# Shaping a minibinder against a DUF4192 protein

The target was a DUF4192 domain-containing protein from Actinomycetes, possibly represented here by a single domain. Its binding site was a largely helical surface, where leucine, methionine and valine side chains lay among aspartates and arginines.

Target sequence: MTPTLRVREPQELLALIPFQLGFQPRESVVAVSLREPRHRVGLVMRVDLADLAQPDDGRQLARSMVSHVAADGGHDVVLVVYTDAPVPLARDGDSLAWRAVGHFLGAAETFLGSIDAWVVSETGYSVLGCSDPRCCPPGGRPLTDLLSTIVGAEMVLAGAVVMETRDALAWIPRAPDLDRRRANAAANRSRHQARDGDPAARDRWRQDGFATWRAALDGTLAAASLGRLEAALDDVLVRDAILLSLVPGVGDLPERLLAGSDDLGRAGGVGAQERRRTDAAVGRAMAAIVDPRVGVPPEDDLSSAAQRTLEGIVAHGRRDRQAPALTLLALLTWWRGSAARAGALLERAQACDPRYRLAELLSQALVSGMAPGWVRRPDS

Starting sequence of the 67-residue minibinder: MKELKKELKKYKDEILKKGDGDFEKAFKEALKVLDEIIEKNKDKYKDFYFGLDGLAIILAVFNESKN

Co-folded model of the target and the binder:
């Protein structure tokens, strides 16, 4: 029998949330899916309060959240608004909390059963809109209720860790200064080489970058190699080849993607049939990640090596150059099952480069709590 | 990029209908529609590499609720 989390008291559920997310939420709305029978805790989703409160975009976000709860098999939902801003007892259109909850309630309509809403602040927790001082005293119920829960104690004994902030989930310690200088020099040399207009030289540069990736997975993460990888990730074909290399069963598809390719191949330099075949192969690889029917988890040893390598690139590289590495790390982290960290990494990627296309798109696709295919399989 | 996503979104209902609850069928149809949009607007999208960016566009459209 597979163990499941069952929560009997509101304080037990509220205590569980930071452990499920890996950090203490702030200025956020968390939706907890409760599955029948017995109200088992299912999907836990977190979004920024301000985002859910926005007029049009917030309503769209709410619809996506409700869709994911329904796909999770959730019947009832608990909403928890984390804010230190005052929340009026009566519904108020100027309150971010009330707007955000209102958007979720509107999206849910008759698709879900009961929806309970809570507010948590630095001073206490309370039922949203509750005026009964015996239930919700001024300032709310004491937060120490949450520290003394059975669920909280069990999670700590199991070794669970709650980070102080969401940003801490995306934290990657910087490498020593000498190593960073070595990586930066190698990255600069590699970028200079890539400016050669010769298509054959560009193909060799791509192949060398990808070979550096495979070598890094097999061994020690030398600073110069990490710098070369930072530069190589500027190239979207190398980036895509790196992700493909992590998908089971693809064999030499990453190398085939890079062979004979140049910028003209995407624009018509390579026959249309080969482009369609490559796109189809990438599509099948993506299905292994996202499609619940065929989804698989990443292989443990390979994905751990990939995570260390991508983190190494970030740790050694220039702060303003890390959007590609952070984006791939976010996608891998999400695929491994750590959705909260993936979101934090995508935010960091977008802070590095607000126009980085893949990070922007993955944020849109994943921000509402979409899980990888292997997690969404019925027996997961 | 936003503009390409908006164009693909216009066909979302048709794509999902043809997919008939099957992700791979819906995805293949989305690829076909995306190719047609790019072909009709070659000058606008001449430098577009489909790859992961194209896949991410499709996923973003599939995960949006109807409006």
């Amino acid at each position: 029998m597979t163990p499941t989390l069952r929560v009997r008291e509101p304080q037990e559920l509220l205590a569980l949330i930071p452990f499920q997310l890996g950090f203490q939420p702030r200025e956020s709305v968390v939706a907890v899916s409760l599955r029948e029978p017995r109200h088992r805790v299912g999907l836990v989703m977190r979004v920024d309060l301000a985002d859910l409160a926005q007029p049009d975009d917030g309503r769209q976000l709410a619809r996506s959240m409700v869709s994911h709860v329904a796909a999770d098999g959730g019947h009832d939902v608990v909403l928890v608004v984390y804010t230190d801003a005052p929340v009026p007892l009566a519904r108020d259109g100027d309150s971010l909390a009330w707007r955000a909850v209102g958007h979720f309630l509107g999206a849910a309509e008759t698709f879900l059963g009961s929806i309970d809403a809570w507010v948590v602040s630095e001073t206490g927790y309370s039922v949203l809109g509750c005026s009964d001082p015996r239930c919700c005293p001024p300032g709310g119920r004491p937060l120490t209720d949450l520290l003394s829960t059975i669920v909280g104690a069990e999670m700590v004994l199991a070794g669970a860790v709650v980070m102080e902030t969401r940003d801490a989930l995306a934290w990657i310690p910087r490498a020593p200064d000498l190593d960073r200088r070595r990586a930066n020099a190698a990255a600069n040399r590699s970028r200079h080489q890539a400016r050669d207009g010769d298509p054959a030289a560009r193909d060799r540069w791509r192949q060398d970058g990808f070979a550096t990736w495979r070598a890094a997975l097999d061994g020690t993460l030398a600073a110069a190699s990490l710098g070369r990888l930072e530069a190589a990730l500027d190239d979207v074909l190398v980036r895509d080849a790196i992700l493909l290399s992590l998908v089971p069963g693809v064999g030499d598809l990453p190398e085939r993607l890079l062979a004979g390719s140049d910028d003209l191949g995407r624009a018509g330099g390579v026959g249309a049939q080969e482009r369609r075949r490559t796109d189809a192969a990438v599509g099948r690889a993506m299905a292994a990640i996202v499609d619940p029917r065929v989804g698989v988890p990443p292989e443990d040893d390979l994905s751990s090596a990939a995570q260390r390598t991508l983190e190494g690139i970030v740790a050694h590289g220039r702060r303003d150059r890390q959007a590609p590495a952070l984006t791939l790390l976010a996608l891998l982290t999400w695929w491994r099952g750590s959705a909260a960290r993936a979101g934090a990494l995508l935010e960091r990627a977008q802070a590095c480069d607000p126009r980085y296309r893949l990070a922007e798109l993955l944020s849109q696709a994943l921000v509402s709590g979409m899980a990888p295919g292997w997690v969404r399989r019925p027996d997961s | 990029m936003k503009e390409l996503k908006k164009e693909l979104k216009k066909y979302k209902d048709e794509i999902l209908k043809k997919g008939d609850g099957d992700f791979e069928k819906a995805f293949k149809e989305a690829l076909k529609v995306l190719d047609e949009i790019i072909e009709k607007n070659k000058d606008k999208y001449k430098d577009f590499y489909f790859g992961l960016d194209g896949l991410a566009i499709i996923l973003a459209v599939f995960n949006e609720s109807k409006n």

All structures and binding effects described here were computed rather than measured. Each variant was made from the template, meaning the best design up to that point, and compared with it.

## Helix 3, its flanking loops and helix 1

The substitution D53P was predicted to impair binding severely, and the starting design remained the template. In binder helix 3, D53 had formed a salt bridge with target R239, whereas the variant could not be placed reliably on the target. Proline removes the charge and lacks the backbone amide hydrogen used in helical hydrogen bonds, so either change may have been responsible.

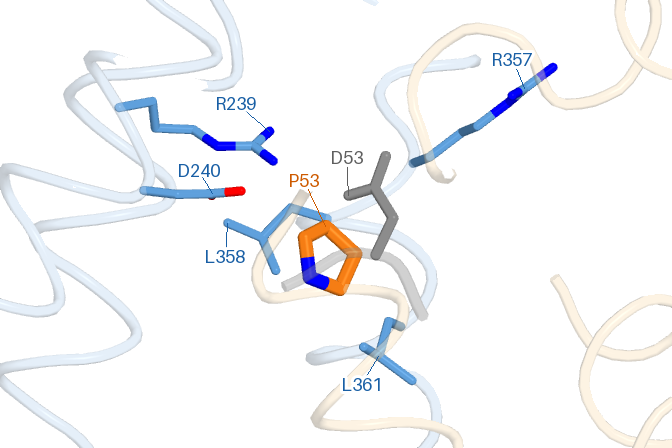
Binder substitution D53P, with the old side chain in gray, the new one in orange, and target residues including R239, D240 and L358 in blue. Dashes in these pictures mark polar contacts in a single prediction; a bond that most other predictions lack is treated as absent in the text.

The binder was next altered by K46M and D47L. Its predicted grip loosened greatly, and both were discarded. Neither loop residue had touched the target consistently, so lost side-chain contacts did not explain why the variant lacked a dependable pose. Exchanging two charged residues for hydrophobic ones may have disturbed the loop leading into helix 3.

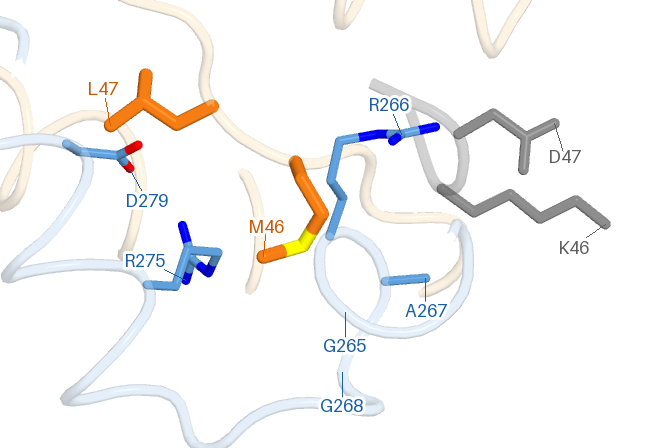
K46M and D47L laid onto the template's pose, with target residues including R266, R275 and D279.

For K5Y with S65P, the prediction was a gain in affinity, and this variant became the template. In helix 1, Y5 kept the lysine's hydrogen bond to target Q364 and also lay against target L361, a suitable partner for an aromatic ring. Beyond helix 3, binder position 65 exchanged target R63 for Q60. The whole pose shifted, and binder Y49 gained a hydrogen bond to target D240, while binder F27 and I57 lost contact with target G283 and L361, respectively. Neither substitution could be credited alone.

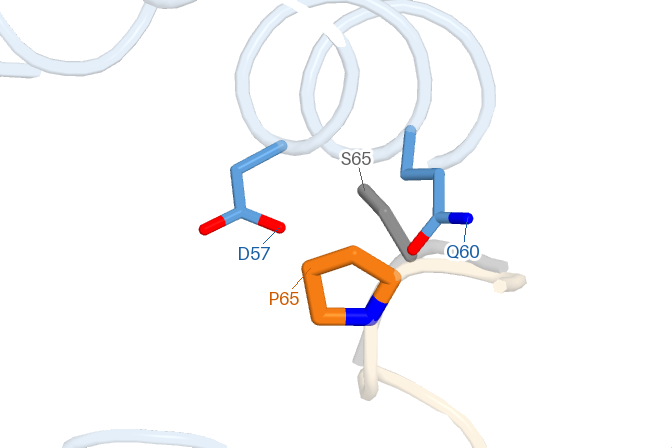
S65P beside target D57 and Q60, with the old binder laid onto the new pose.

Together, A60V and P65K were expected to weaken binding greatly, and the template was kept. In helix 3, A60 had touched target L361 and Q364, with a backbone hydrogen bond to the latter. Valine met L361 and A365 instead, while binder position 65 moved from target Q60 to S64. Binder Y5 also lost its hold on target L361 and Q364. The branched valine may have crowded this patch, although the lysine's effect was not separated from it.

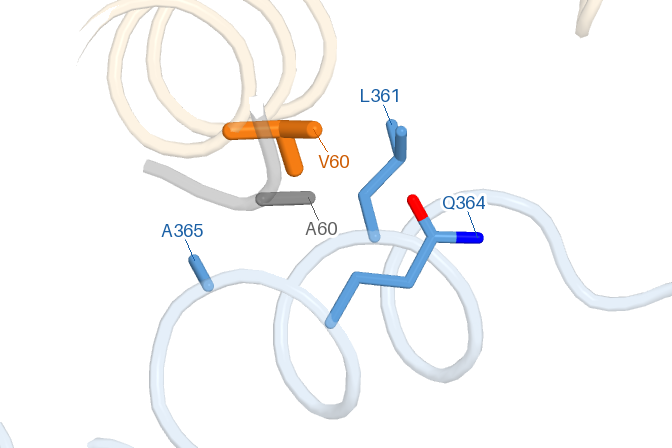
A60V with target L361, Q364 and A365.

The binder then received A56H. Its modelled hold became far weaker, and the substitution was dropped. The methyl group of A56 in helix 3 had rested against target L361 and L362, but the histidine variant had no trustworthy bound arrangement. A larger, polar ring was probably a poor fit against these leucines.

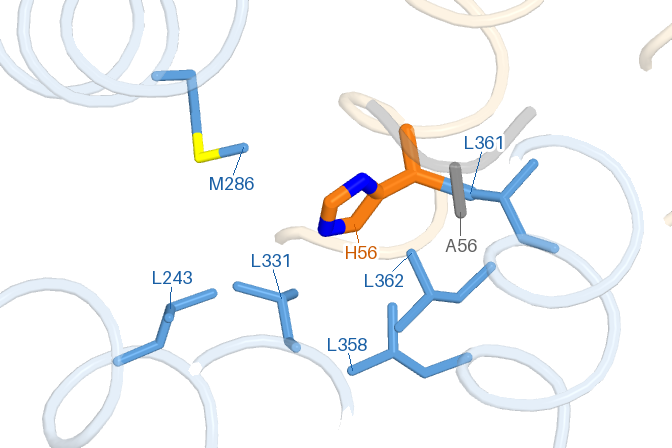
A56H among target residues including L358, L361 and L362.

## Helix 2 and the hydrophobic face of helix 3

The computed result for E24S was higher affinity, making this variant the template. In helix 2, E24 had touched target D291 and R293, bringing its negative charge close to that of the aspartate. Serine kept the R293 contact and formed a hydrogen bond to D291, so the gain plausibly came from replacing repulsion with attraction. Elsewhere, binder F50 reached target M286, and binder K2 approached the similarly charged target R357.

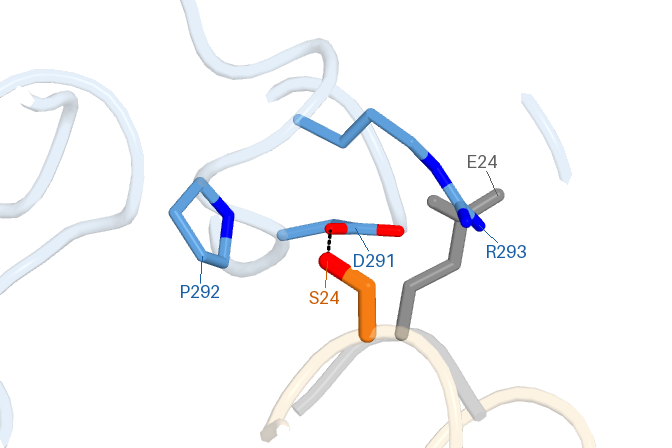
E24S beside target D291, P292 and R293.

L52Q was predicted to impair binding sharply and was not retained. In helix 3, L52 had made a backbone hydrogen bond to target D240 while its side chain nestled among target L243, L331 and L358. With glutamine, no convincing pose emerged. Burying an amide among leucines would cost it hydrogen bonds to water without replacing them, which probably explained the loss.

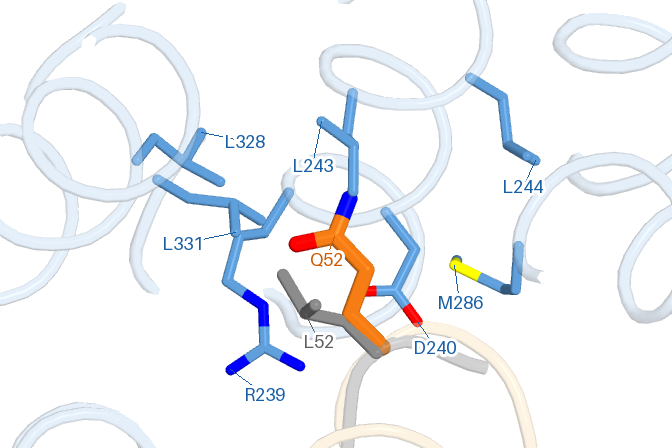
L52Q laid onto the template's pose, with target residues including D240, L243, M286 and L331.

The template was next modified by S24Y. Its predicted grip slackened greatly, so serine stayed. Tyrosine lay against target D291 and R293 but lost the hydrogen bond to D291. Binder F23, F27 and F50 also parted from target R376, V290 and G283, respectively. Taken with the earlier glutamate, this suggested that position 24 suited a small, neutral hydrogen-bond donor.

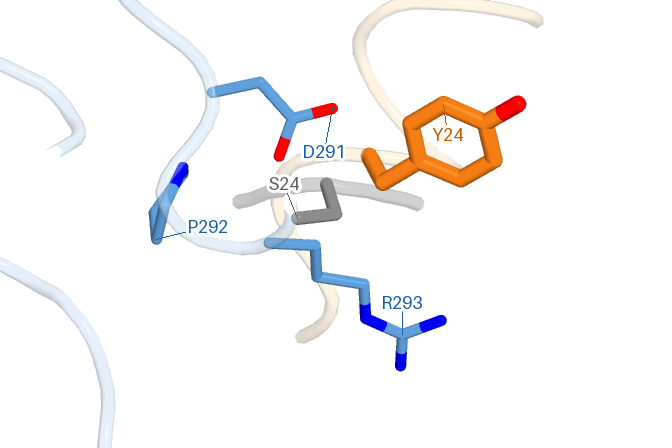
S24Y beside target D291, P292 and R293.

For A56R, the forecast was a large loss of affinity, and the template stood. Where alanine had fitted against target L361 and L362, arginine left the binder's placement uncertain. Both histidine and arginine are larger and more polar than alanine, so either crowding or polarity could have accounted for the results at this position.

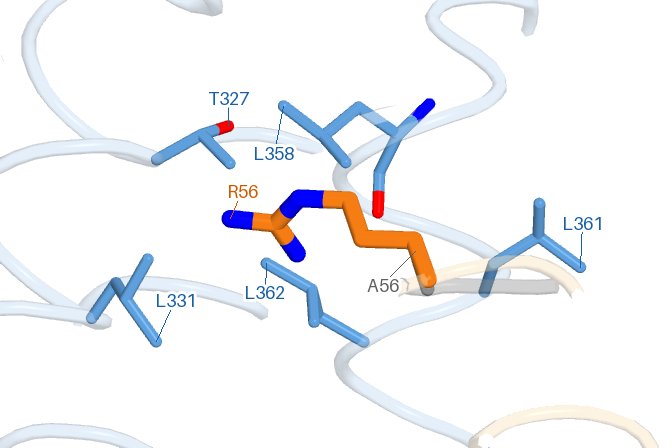
A56R laid onto the template's pose, with target residues including L331, L361 and L362.

## Helices 1 and 2 and the loop before helix 3

L8F with Y49H was predicted to improve binding, and both entered the template. Position 8 in helix 1 made no persistent target contact before or after. In the loop, Y49 had touched target L237, D240 and L257. Histidine preserved its hydrogen bond to D240 and sat against V236 and L237. Binder F50 gained contact with target V282, as did binder L52 with target D240 and M286. The smaller ring may have let this region settle closer, although F8 might also have contributed through the binder's fold.

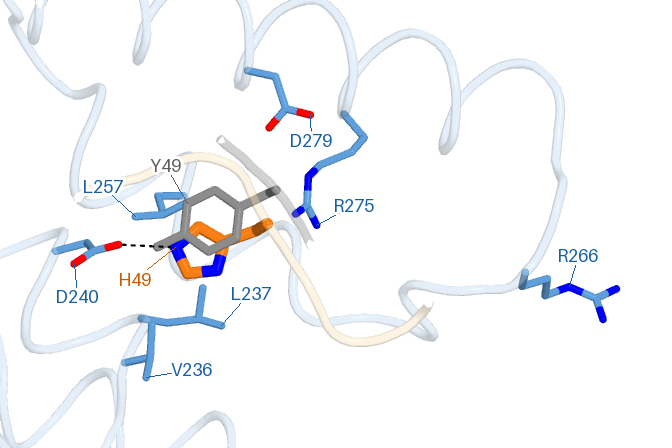
Y49H with target residues including V236, L237, D240 and L257.

The binder was then altered by K2E and I38V. Its modelled grip stayed about the same, and neither was carried forward. In helix 1, K2 had been near the positive target R357, with which glutamate now formed a salt bridge. Position 38 in helix 2 had no regular target contact in either form, and binder L52 gained contact with target R239. The salt bridge may have been worth little in competition with water, or I38V may have offset it.

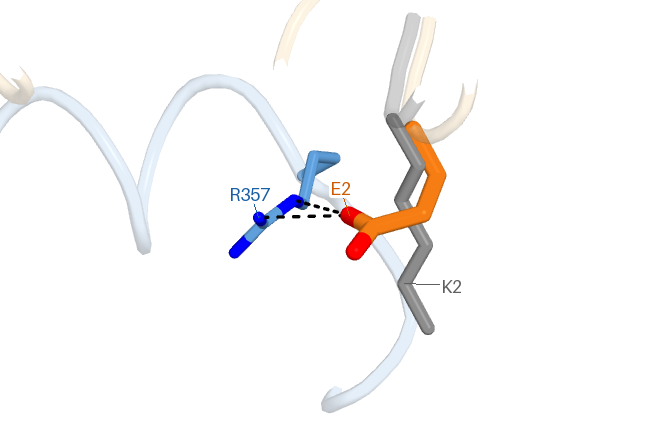
K2E beside target R357.

The prediction for F23D with F50T was lower affinity, leaving the template unchanged. In helix 2, F23 had spanned target V290, D291, P292 and M370. Aspartate kept only P292 from this group, while adding a salt bridge to target R376. In the loop, F50 had covered target V282 and G283, whereas threonine merely grazed D240, against which binder L52 no longer packed. The new charge pair apparently could not compensate for removing both aromatic rings.

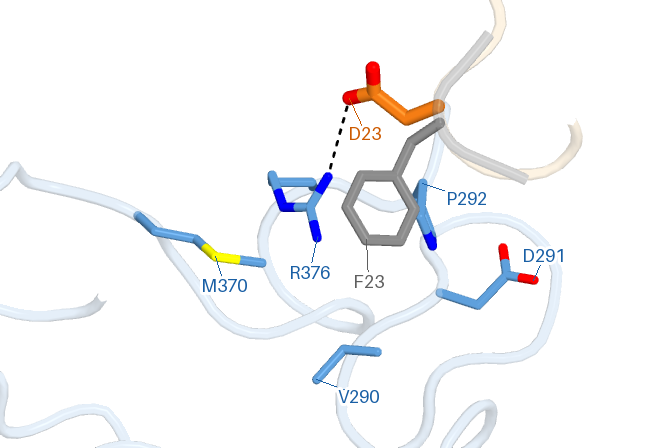
F23D with target V290, D291, P292, M370 and R376.

F23E with G51Y was expected to impair binding severely, and the pair was set aside. Like aspartate, E23 touched target P292 and paired with R376, giving up the ring's other contacts. In the loop, G51 had only brushed target D240, V282 and M286. Tyrosine lay against target L257, D279 and V282, with a hydrogen bond to D279 and a backbone hydrogen bond to D240. However, binder F50 lost target V282 and G283, and binder L52 lost its packing against D240. The tyrosine may have gained contacts at its neighbors' expense, but its effect was not isolated.

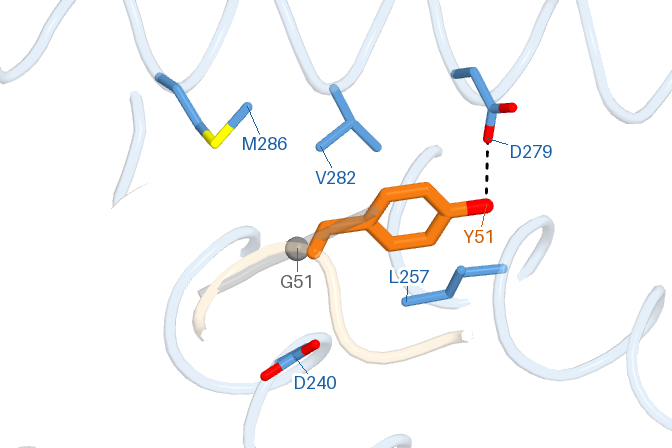
G51Y with target D240, L257, D279, V282 and M286.

## The interface as a whole

The best design carried K5Y, L8F, E24S, Y49H and S65P, and was predicted to bind far better than the starting minibinder.

Final sequence: MKELYKEFKKYKDEILKKGDGDFSKAFKEALKVLDEIIEKNKDKYKDFHFGLDGLAIILAVFNEPKN

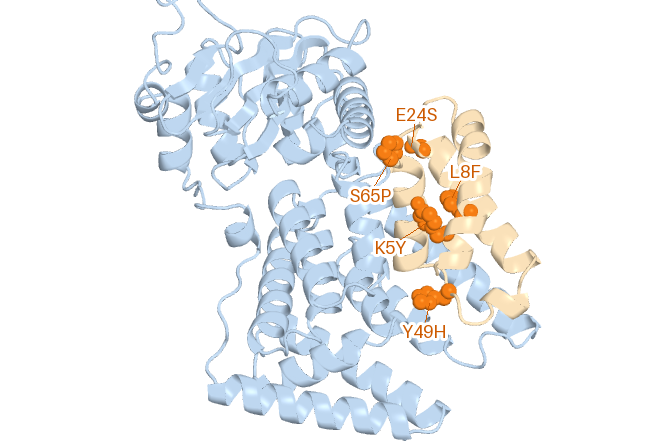
The final complex, with the target in pale blue, the binder in pale orange and side chains that differ from the start as orange spheres.

The predictions favored a binder whose helix 3 matched the target's leucine-rich surface, with hydrophobic L52, small A56 and probably a small residue at position 60, alongside D53 paired with target R239. Facing target D291, they preferred small, neutral S24 to either glutamate or tyrosine. Evidence from paired substitutions, and therefore less certain, supported aromatic binder residues at positions 5, 23 and 50, a compact hydrogen-bonding ring at 49, and proline at 65.

The changes they disfavored in the binder were a polar residue at 52, bulky polar residues at 56, proline at 53, and hydrophobic replacement of the charged pair at 46 and 47. No variant with an added salt bridge improved predicted binding, and those that gave up aromatic packing in the process fared worse.